The target is a YgjP-like metallopeptidase domain-containing protein from unclassified Candidatus Peregrinibacteria.

Target sequence: MSFFSLQTETPTFTLKVSSRARRLRLIVKETGEVIVTCPRWISRRRATQFVVQHESWIAVQQEKARRREGPRYSLSGGSLEEYQENKERARTIVTGLIAEFNAHYTFSYGTVRIKNTSSRWGSCSAKGNLNFNYRIAFLPRHLAEYIVVHELCHLKELNHSKRFWECVAETIPHYDLCRAELRK

Starting nanobody, numbered sequentially along the chain: QVQLQESGGGLVQAGGSLRLSCAASGRAYRIGTSGWFRQAPGKEREFVAAILWSGGRTKYVDSVKGRFTISRDNSKNTVYLEMNSLKPEDTAVYYCGADKYLTDTIDEEDDYDYWGQGTQVTVSS

Co-folded model of the target and the binder:
């Protein structure tokens, strides 16, 4: 796949030429980035014409992206400064929730760490160490509860088996709604 | 990321009219293309109509041209299918499809990533 960036007119877009593409396609990403994917037989000029043809719609989509009208909870875009400013508040929230919910489960666990990652809200190592994304501090309580319980239950069940979800349901019976709300 | 909900189906006599709605939720503001497909008993799903969210370009299968109208309301993230002069042959489950991409070809089932559950339209003679 070839990757090109063209800056001939506003809006700016990235051209991706793909041998697997059967048609010209245009998307505006959450970042506001405009990407056009086309097959090898479609010219760069034709791709540019398509962008110009739809520039009003593209501008509207980019404005909506700037206003963050998308999903409410995101792991992308976390800065080191934001992490440093919120790390300790996140730790306080997480350790309080662990204490609250582990009164039910009584699992043994290792360290609790607050991380700045873009891939997940939390994790549990094979040694029982619990990791949580600092952005959990920005979530409503019911979602933070779900994430904490999810990782606690990994101390008992390493995979997402039926037994794992039964464990989660002991304290978060509507965990499916929480999963849907977090939207991955 | 996008959830689609169809409504407006039902039973109607030949010559009657129905209006189907497809409300999008979740990340619906990112939809570039919407369409309607239908599946009659014992048949494969077939294209009915599609619309681009940019410029309003539409396409219809020949059998519904002049009788069906697809439209959209950007403020409600909703696509409509106005069905007039209904025939028994229009009896099917109607499915709403959507895709985040704008594309120059909008009549292929494989180009739609999001689907609703379908709504039954039954046209009696």
């Amino acid at each position: 796949m070839s990757f090109f960036s063209l800056q001939t007119e506003t809006p700016t877009f990235t051209l991706k030429v793909s041998s697997r593409a059967r048609r010209l396609r245009l998307i505006v990403k959450e970042t506001g980035e405009v990407i056009v994917t086309c097959p090898r037989w479609i010219s760069r000029r034709r791709a540019t014409q398509f962008v110009v043809q739809h520039e009003s719609w593209i501008a509207v989509q980019q404005e909506k992206a700037r206003r963050r009208e998308g999903p409410r909870y995101s792991l992308s875009g976390g800065s080191l400064e934001e992490y440093q400013e919120n790390k300790e508040r996140a730790r306080t929230i997480v350790t309080g929730l662990i204490a609250e919910f582990n009164a039910h489960y009584t699992f043994s666990y290792g360290t609790v760490r607050i991380k700045n990652t873009s891939s997940r809200w939390g994790s549990c190592s094979a040694k029982g160490n619990l990791n949580f994304n600092y952005r959990i501090a920005f979530l409503p309580r019911h979602l933070a509860e779900y994430i904490v319980v999810h990782e606690l239950c990994h101390l008992k069940e390493l995979n997402h088996s039926k037994r794992f979800w039964e464990c989660v349901a002991e304290t978060i019976p509507h965990y499916d709604l929480c999963r849907a709300e977090l939207r991955k | 990321q996008v959830q689609l909900q169809e409504s407006g189906g039902g039973l109607v006599q030949a010559g009657g009219s129905l209006r189907l709605s497809c409300a999008a939720s979740g990340r619906a503001y990112r939809i570039g293309t919407s369409g309607w497909f239908r599946q009659a008993p014992g048949k494969e799903r077939e294209f009915v109509a599609a619309i681009l969210w940019s410029g309003g370009r539409t396409k219809y299968v020949d059998s519904v041209k002049g009788r069906f109208t697809i439209s959209r309301d950007n403020s409600k993230n909703t696509v409509y299918l106005e069905m007039n002069s209904l025939k028994p042959e229009d009896t099917a489950v109607y499915y709403c499809g959507a895709d985040k991409y704008l594309t120059d070809t909008i009549d292929e089932e494989d180009d739609y990533d999001y689907w609703g559950q379908g709504t039954q339209v039954t046209v009696s003679s």

All structures here are predicted, and the binding verdicts are computed from their interfaces rather than measured.

## Step 1: Positions 27, 54 and 104

Problem: Would the binder bind better or worse after changing arginine 27 to valine, serine 54 to methionine and aspartate 104 to tryptophan?

Solution: Much worse, the prediction says, with no reliable pose. Valine in CDR1 cannot keep Arg27's salt bridge to target Glu30, and methionine in CDR2 lacks the hydroxyl of Ser54, which hydrogen-bonds to target His54. Tryptophan adds bulk in CDR3. Any of these could be responsible, and the starting design remains the baseline.

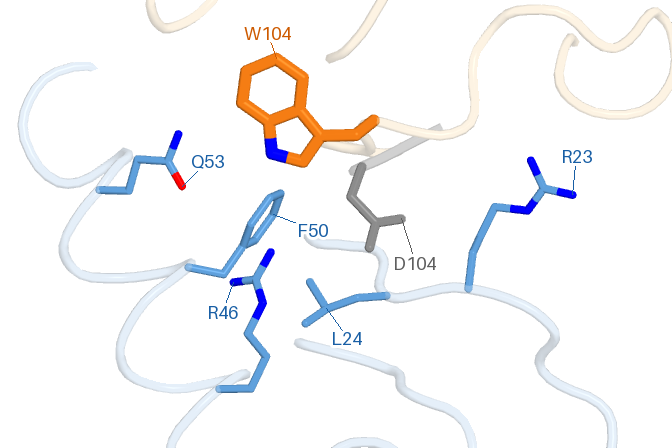
Aspartate 104 (old, gray) to tryptophan (new, orange), overlaid on the earlier pose near target Arg23, Leu24, Arg46 and Phe50 (blue). The close-ups each come from a single predicted structure, whose polar contacts are dashed; the text counts only contacts that most of the models share.

## Step 2: Position 104

Problem: If I change aspartate 104 to glutamate, does binding go down?

Solution: No, predicted binding holds steady. Aspartate only grazes the target, whereas the longer glutamate forms a salt bridge with target Arg46 and rests against Phe50. Binder Glu108 also pairs with target Arg22. These additions bring no clear benefit, so aspartate stays.

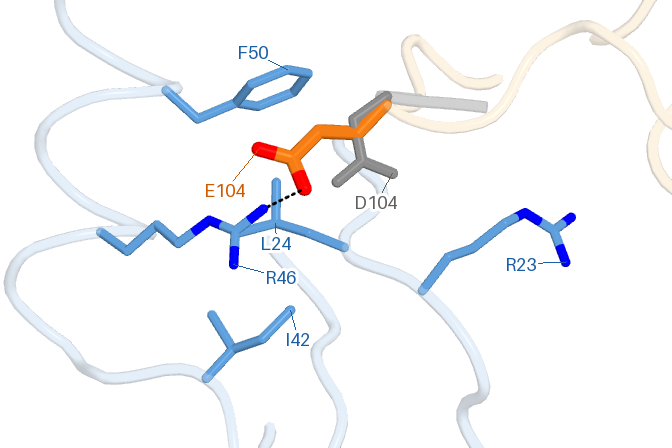
Aspartate 104 to glutamate, with target Arg46 and Phe50.

## Step 3: Position 103

Problem: What happens to binding when the binder's threonine 103 changes to serine?

Solution: Predicted binding stays level. Both residues hydrogen-bond from CDR3 to the backbone of target Leu24, suggesting that threonine's extra methyl group contributes little. The baseline is unchanged.

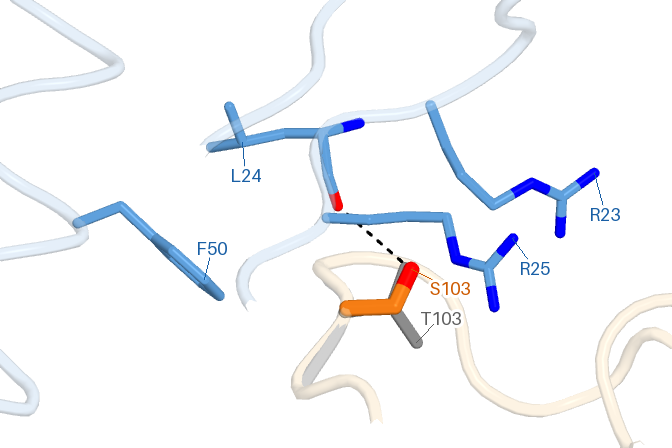
Threonine 103 to serine, with target Arg23, Leu24 and Arg25.

## Step 4: Position 111

Problem: Does changing aspartate 111 to leucine favour or disfavour binding?

Solution: It favours binding in the model. This CDR3 position gives up salt bridges to target Arg22 and Arg23 but still leans on Arg23, whose hydrocarbon stem can suit a nonpolar partner. Elsewhere, binder Tyr29 gains a hydrogen bond and packing with target Arg68, and binder Asp104 pairs with target Arg46. The benefit may therefore come from the wider interface settling. Leu111 joins the baseline.

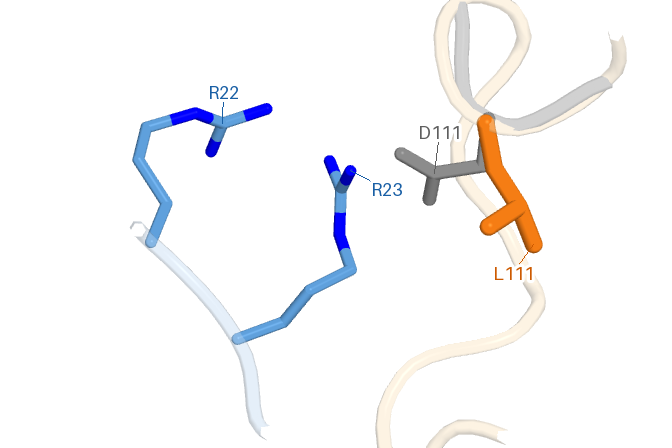
Aspartate 111 to leucine, with target Arg22 and Arg23.

## Step 5: Position 104

Problem: With Leu111 in place, does changing aspartate 104 to glutamate make the binder less effective?

Solution: No, it is predicted to be about equally effective. Asp104 now hydrogen-bonds to the backbone of target Leu24 and forms a salt bridge with Arg46. Glutamate keeps the bridge but trades the Leu24 contacts for packing against target Phe50, apparently an even exchange. Aspartate stays.

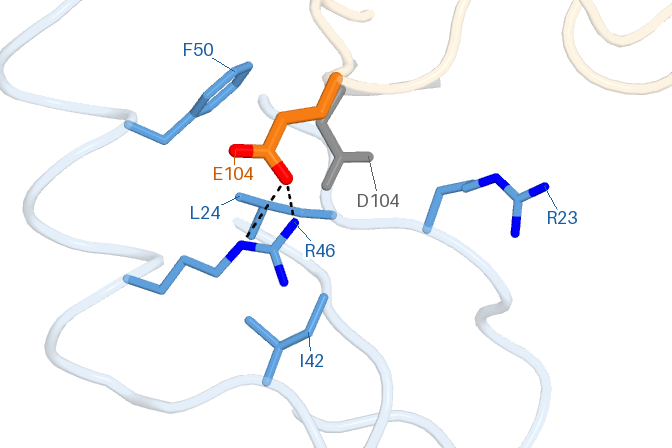
Aspartate 104 to glutamate, with target Leu24, Arg46 and Phe50.

## Step 6: Positions 54, 100 and 111

Problem: Would changing serine 54 to asparagine, lysine 100 to glycine and leucine 111 to tyrosine strengthen the binder's grip?

Solution: No, the predicted grip is far weaker, and the binder cannot be placed with confidence. In the baseline, Ser54 sits against target His54 and Trp57, Lys100 of CDR3 against target Ile27, and Leu111 against target Arg23. Glycine removes a side chain and may loosen the loop, while the other substitutions add bulk. Their effects cannot be separated, and none is kept.

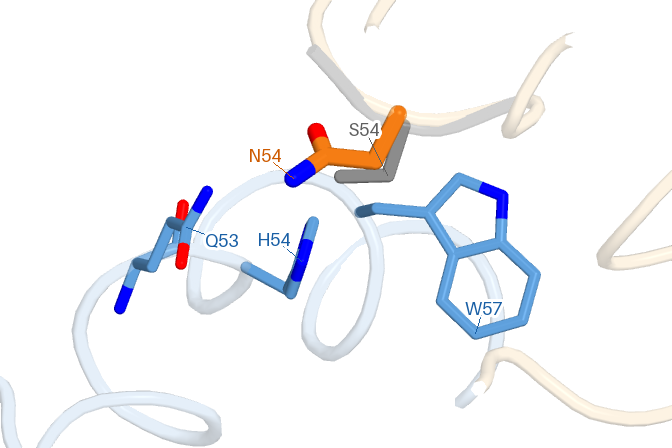
Serine 54 to asparagine, overlaid on the earlier pose near target His54 and Trp57.

## Step 7: Position 102

Problem: Would the binder bind better or worse after changing leucine 102 to isoleucine?

Solution: Neither, the prediction is similar. Leu102 in CDR3 makes a backbone-to-backbone hydrogen bond with target Leu26 and nestles among Leu26, Phe50, His54 and Trp57. Isoleucine loses the Leu26 packing but keeps the rest, probably because it matches leucine in size and hydrophobicity. Leucine stays in the baseline.

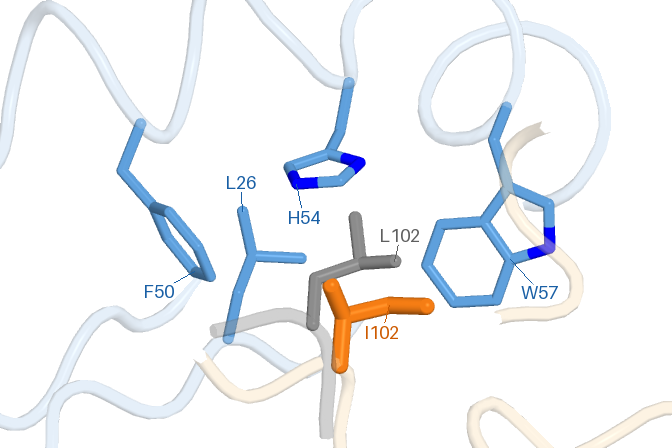
Leucine 102 to isoleucine, with target Leu26, Phe50, His54 and Trp57.

## Step 8: Position 108

Problem: If I change glutamate 108 to tryptophan, does binding go down?

Solution: Yes, predicted binding drops. Glu108 in CDR3 forms salt bridges with target Arg22 and Arg23, while tryptophan merely lies against Arg22. Binder Asp110 also loses its bridge to Arg23. This positively charged target loop seems to need acidic partners, even though the one at binder position 111 is dispensable. Glutamate stays.

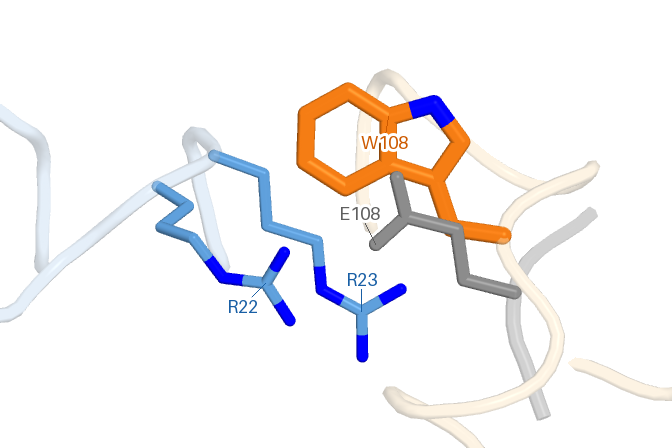
Glutamate 108 to tryptophan, with target Arg22 and Arg23.

## Step 9: Position 102

Problem: What happens to binding when the binder's leucine 102 changes to tyrosine?

Solution: Predicted binding deteriorates sharply, leaving no trustworthy pose. The space among target Leu26, Phe50, His54 and Trp57 accepts leucine or isoleucine, but a larger ring with a polar tip probably does not fit. The baseline stands.

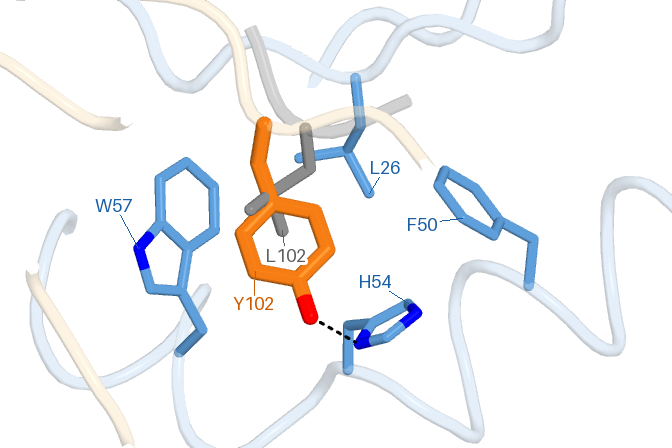
Leucine 102 to tyrosine, with target Leu26, Phe50, His54 and Trp57.

## Step 10: Positions 30, 102 and 103

Problem: Does changing arginine 30 to methionine, leucine 102 to tyrosine and threonine 103 to leucine favour or disfavour binding?

Solution: It strongly disfavours predicted binding, and no dependable pose emerges. The baseline's Arg30, in CDR1, hydrogen-bonds to the backbone of target Val28, as Thr103 does to that of target Leu24. Both become nonpolar here. However, Tyr102 alone causes a similar collapse, so we learn little about the other substitutions. All are dropped.

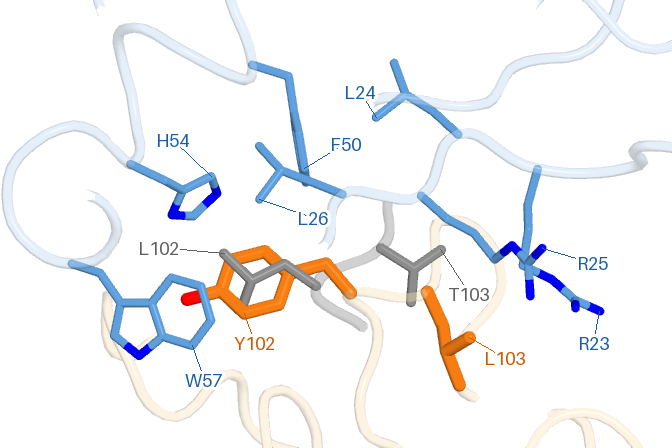
Leucine 102 to tyrosine and threonine 103 to leucine, overlaid on the earlier pose near target Leu24, Leu26, Phe50 and Trp57.

## Step 11: Position 101

Problem: Does changing tyrosine 101 to tryptophan make the binder less effective?

Solution: Yes, it is predicted to be far less effective, with its placement uncertain. Tyr101 in CDR3 lies across Arg25 and Ile27 on a target strand. Tryptophan is also aromatic, but its wider ring system may not sit there without displacing the loop. Tyrosine stays.

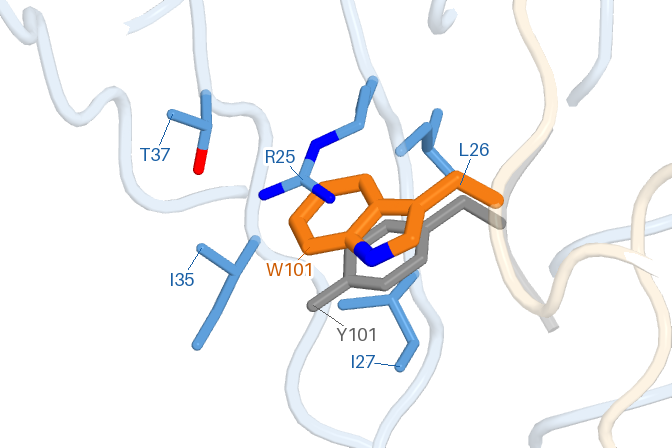
Tyrosine 101 to tryptophan, overlaid on the earlier pose near target Arg25 and Ile27.

## Step 12: Position 102

Problem: Would changing leucine 102 to asparagine strengthen the binder's grip?

Solution: No, the modelled grip weakens greatly, without a convincing pose. Asparagine is close to leucine in size, but its polar amide is probably costly to bury against target Leu26, Phe50 and Trp57. The site appears to select for hydrophobicity as well as size. Leucine stays.

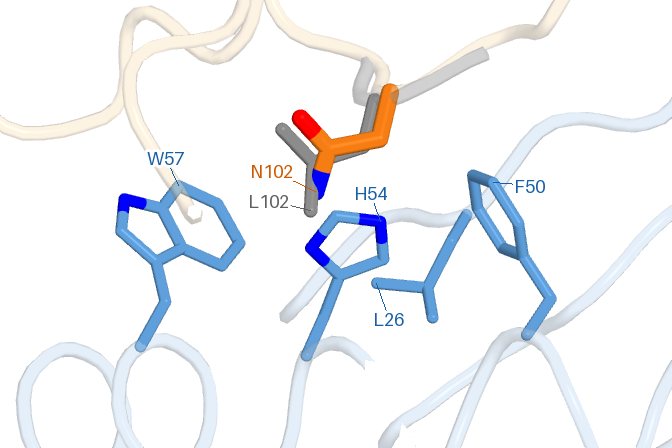
Leucine 102 to asparagine, overlaid on the earlier pose near target Leu26, Phe50, His54 and Trp57.

## Step 13: Position 30

Problem: Would the binder bind better or worse after changing arginine 30 to serine?

Solution: Better, by the prediction. Arginine hydrogen-bonds to the backbone of target Val28 and presses on Lys29 and Glu30, whereas serine only brushes Val28, Trp57 and Gln61. Binder Tyr29 also loses its hydrogen bond to target Arg68. The contacts do not explain the gain, though shedding a long, positive side chain near target Lys29 might help. Ser30 joins the baseline.

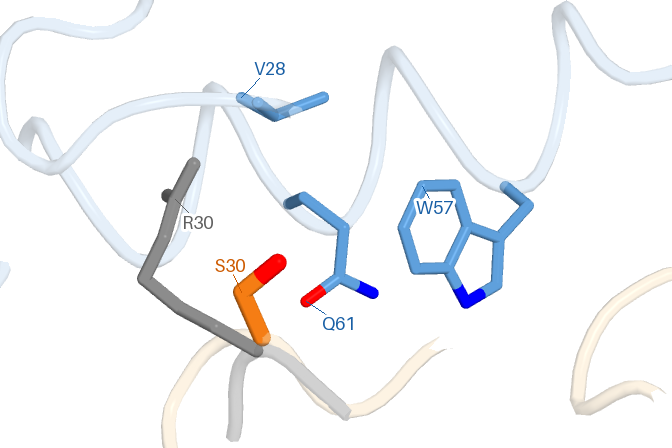
Arginine 30 to serine, with the old binder overlaid on the new pose near target Val28, Trp57 and Gln61.

## Step 14: Positions 52, 102 and 103

Problem: If I change leucine 52 to tyrosine, leucine 102 to alanine and threonine 103 to valine, does binding go down?

Solution: Yes, predicted binding drops steeply, and no pose is credible. Tyrosine enlarges a CDR2 residue that only skims target His54. Alanine would underfill the site beside target Phe50 and Trp57, and valine lacks a hydroxyl to offer the backbone of target Leu24. No single cause is isolated, and the baseline stands.

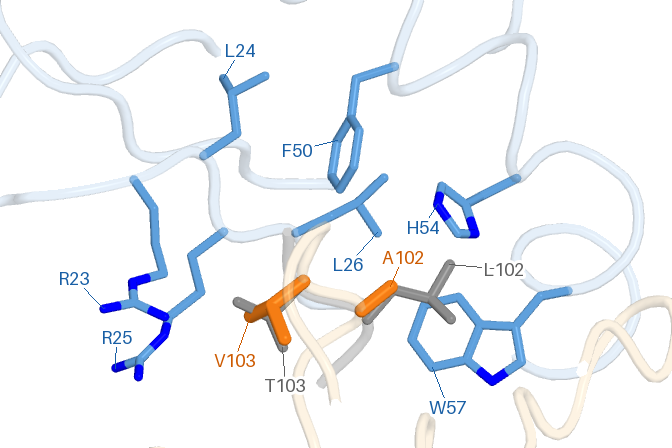
Leucine 102 to alanine and threonine 103 to valine, with target Leu24, Leu26, Phe50 and Trp57.

## Step 15: Position 104

Problem: What happens to binding when aspartate 104 changes to glutamate in the Ser30 baseline?

Solution: Predicted binding stays level. Glutamate again holds on to target Arg46 while exchanging Leu24 for Phe50, and binder Thr103 takes over from Thr105 in packing against target Arg23. Either acid seems to serve, so aspartate stays.

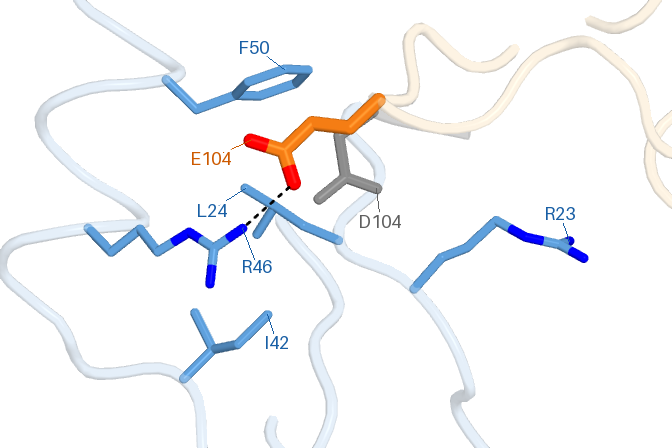
Aspartate 104 to glutamate, with target Arg23, Leu24, Arg46 and Phe50.

## Step 16: Positions 102, 103 and 111

Problem: Does changing leucine 102 to isoleucine, threonine 103 to serine and leucine 111 to valine favour or disfavour binding?

Solution: It favours predicted binding, and all three enter the baseline. Ile102 keeps the backbone bond to target Leu26 and the packing with Phe50, His54 and Trp57. Ser103 loses the hydrogen bond to target Leu24, while Val111 still touches target Arg23. Binder Tyr29 gains a hydrogen bond to target Glu30, and binder Asp104 swaps target Arg46 for Phe50. Ile102 and Ser103 are each neutral on earlier baselines, and Val111 is untested alone, so the credit belongs to the combination.

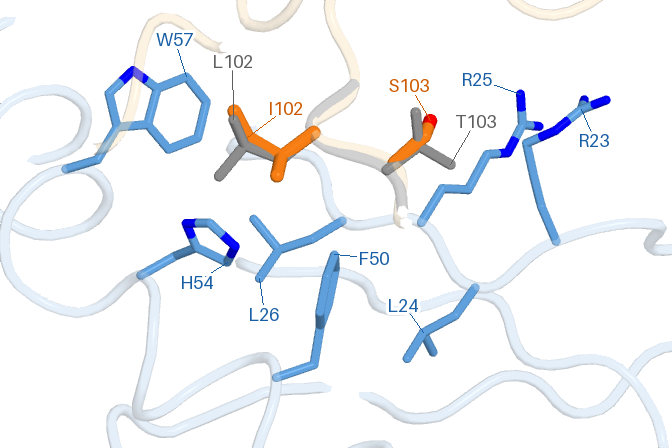
Leucine 102 to isoleucine and threonine 103 to serine, with target Leu24, Leu26, Phe50, His54 and Trp57.

## What the target wants

The best design carries Ser30, Ile102, Ser103 and Val111. It is predicted to bind far better than the starting nanobody, with moderate confidence in the modelled interface.

Final sequence: QVQLQESGGGLVQAGGSLRLSCAASGRAYSIGTSGWFRQAPGKEREFVAAILWSGGRTKYVDSVKGRFTISRDNSKNTVYLEMNSLKPEDTAVYYCGADKYISDTIDEEDVYDYWGQGTQVTVSS

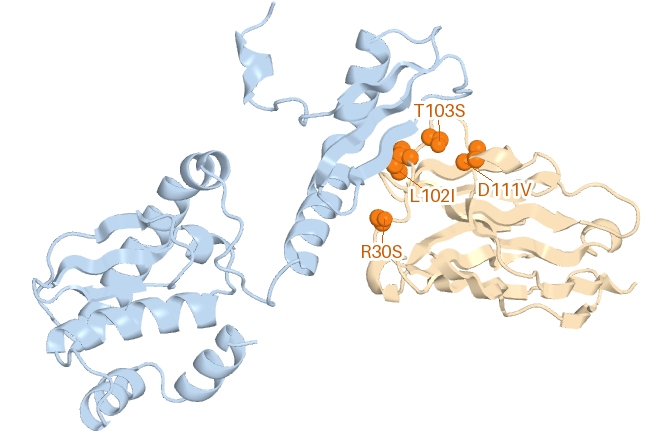
The final complex, with the target pale blue, the binder pale orange and the changed side chains as orange spheres.

The predictions favour a CDR3 whose backbone pairs with target Leu24 and Leu26, with leucine or isoleucine at binder position 102 against target Phe50, His54 and Trp57. They favour tyrosine at 101 over target Arg25 and Ile27, and binder Glu108 and Asp110 facing target Arg22 and Arg23. Position 111 does well with a modest hydrophobic side chain, and position 30 with a small serine. Position 103 accepts serine or threonine, and 104 either acid.

Binder Arg27 and Tyr29 at target Glu30, Ser54 at target His54 and Lys100 at target Ile27 complete the interface, though none is tested alone. The substitutions the predictions most clearly warn against are tyrosine or asparagine at 102 and tryptophan at 101 or 108.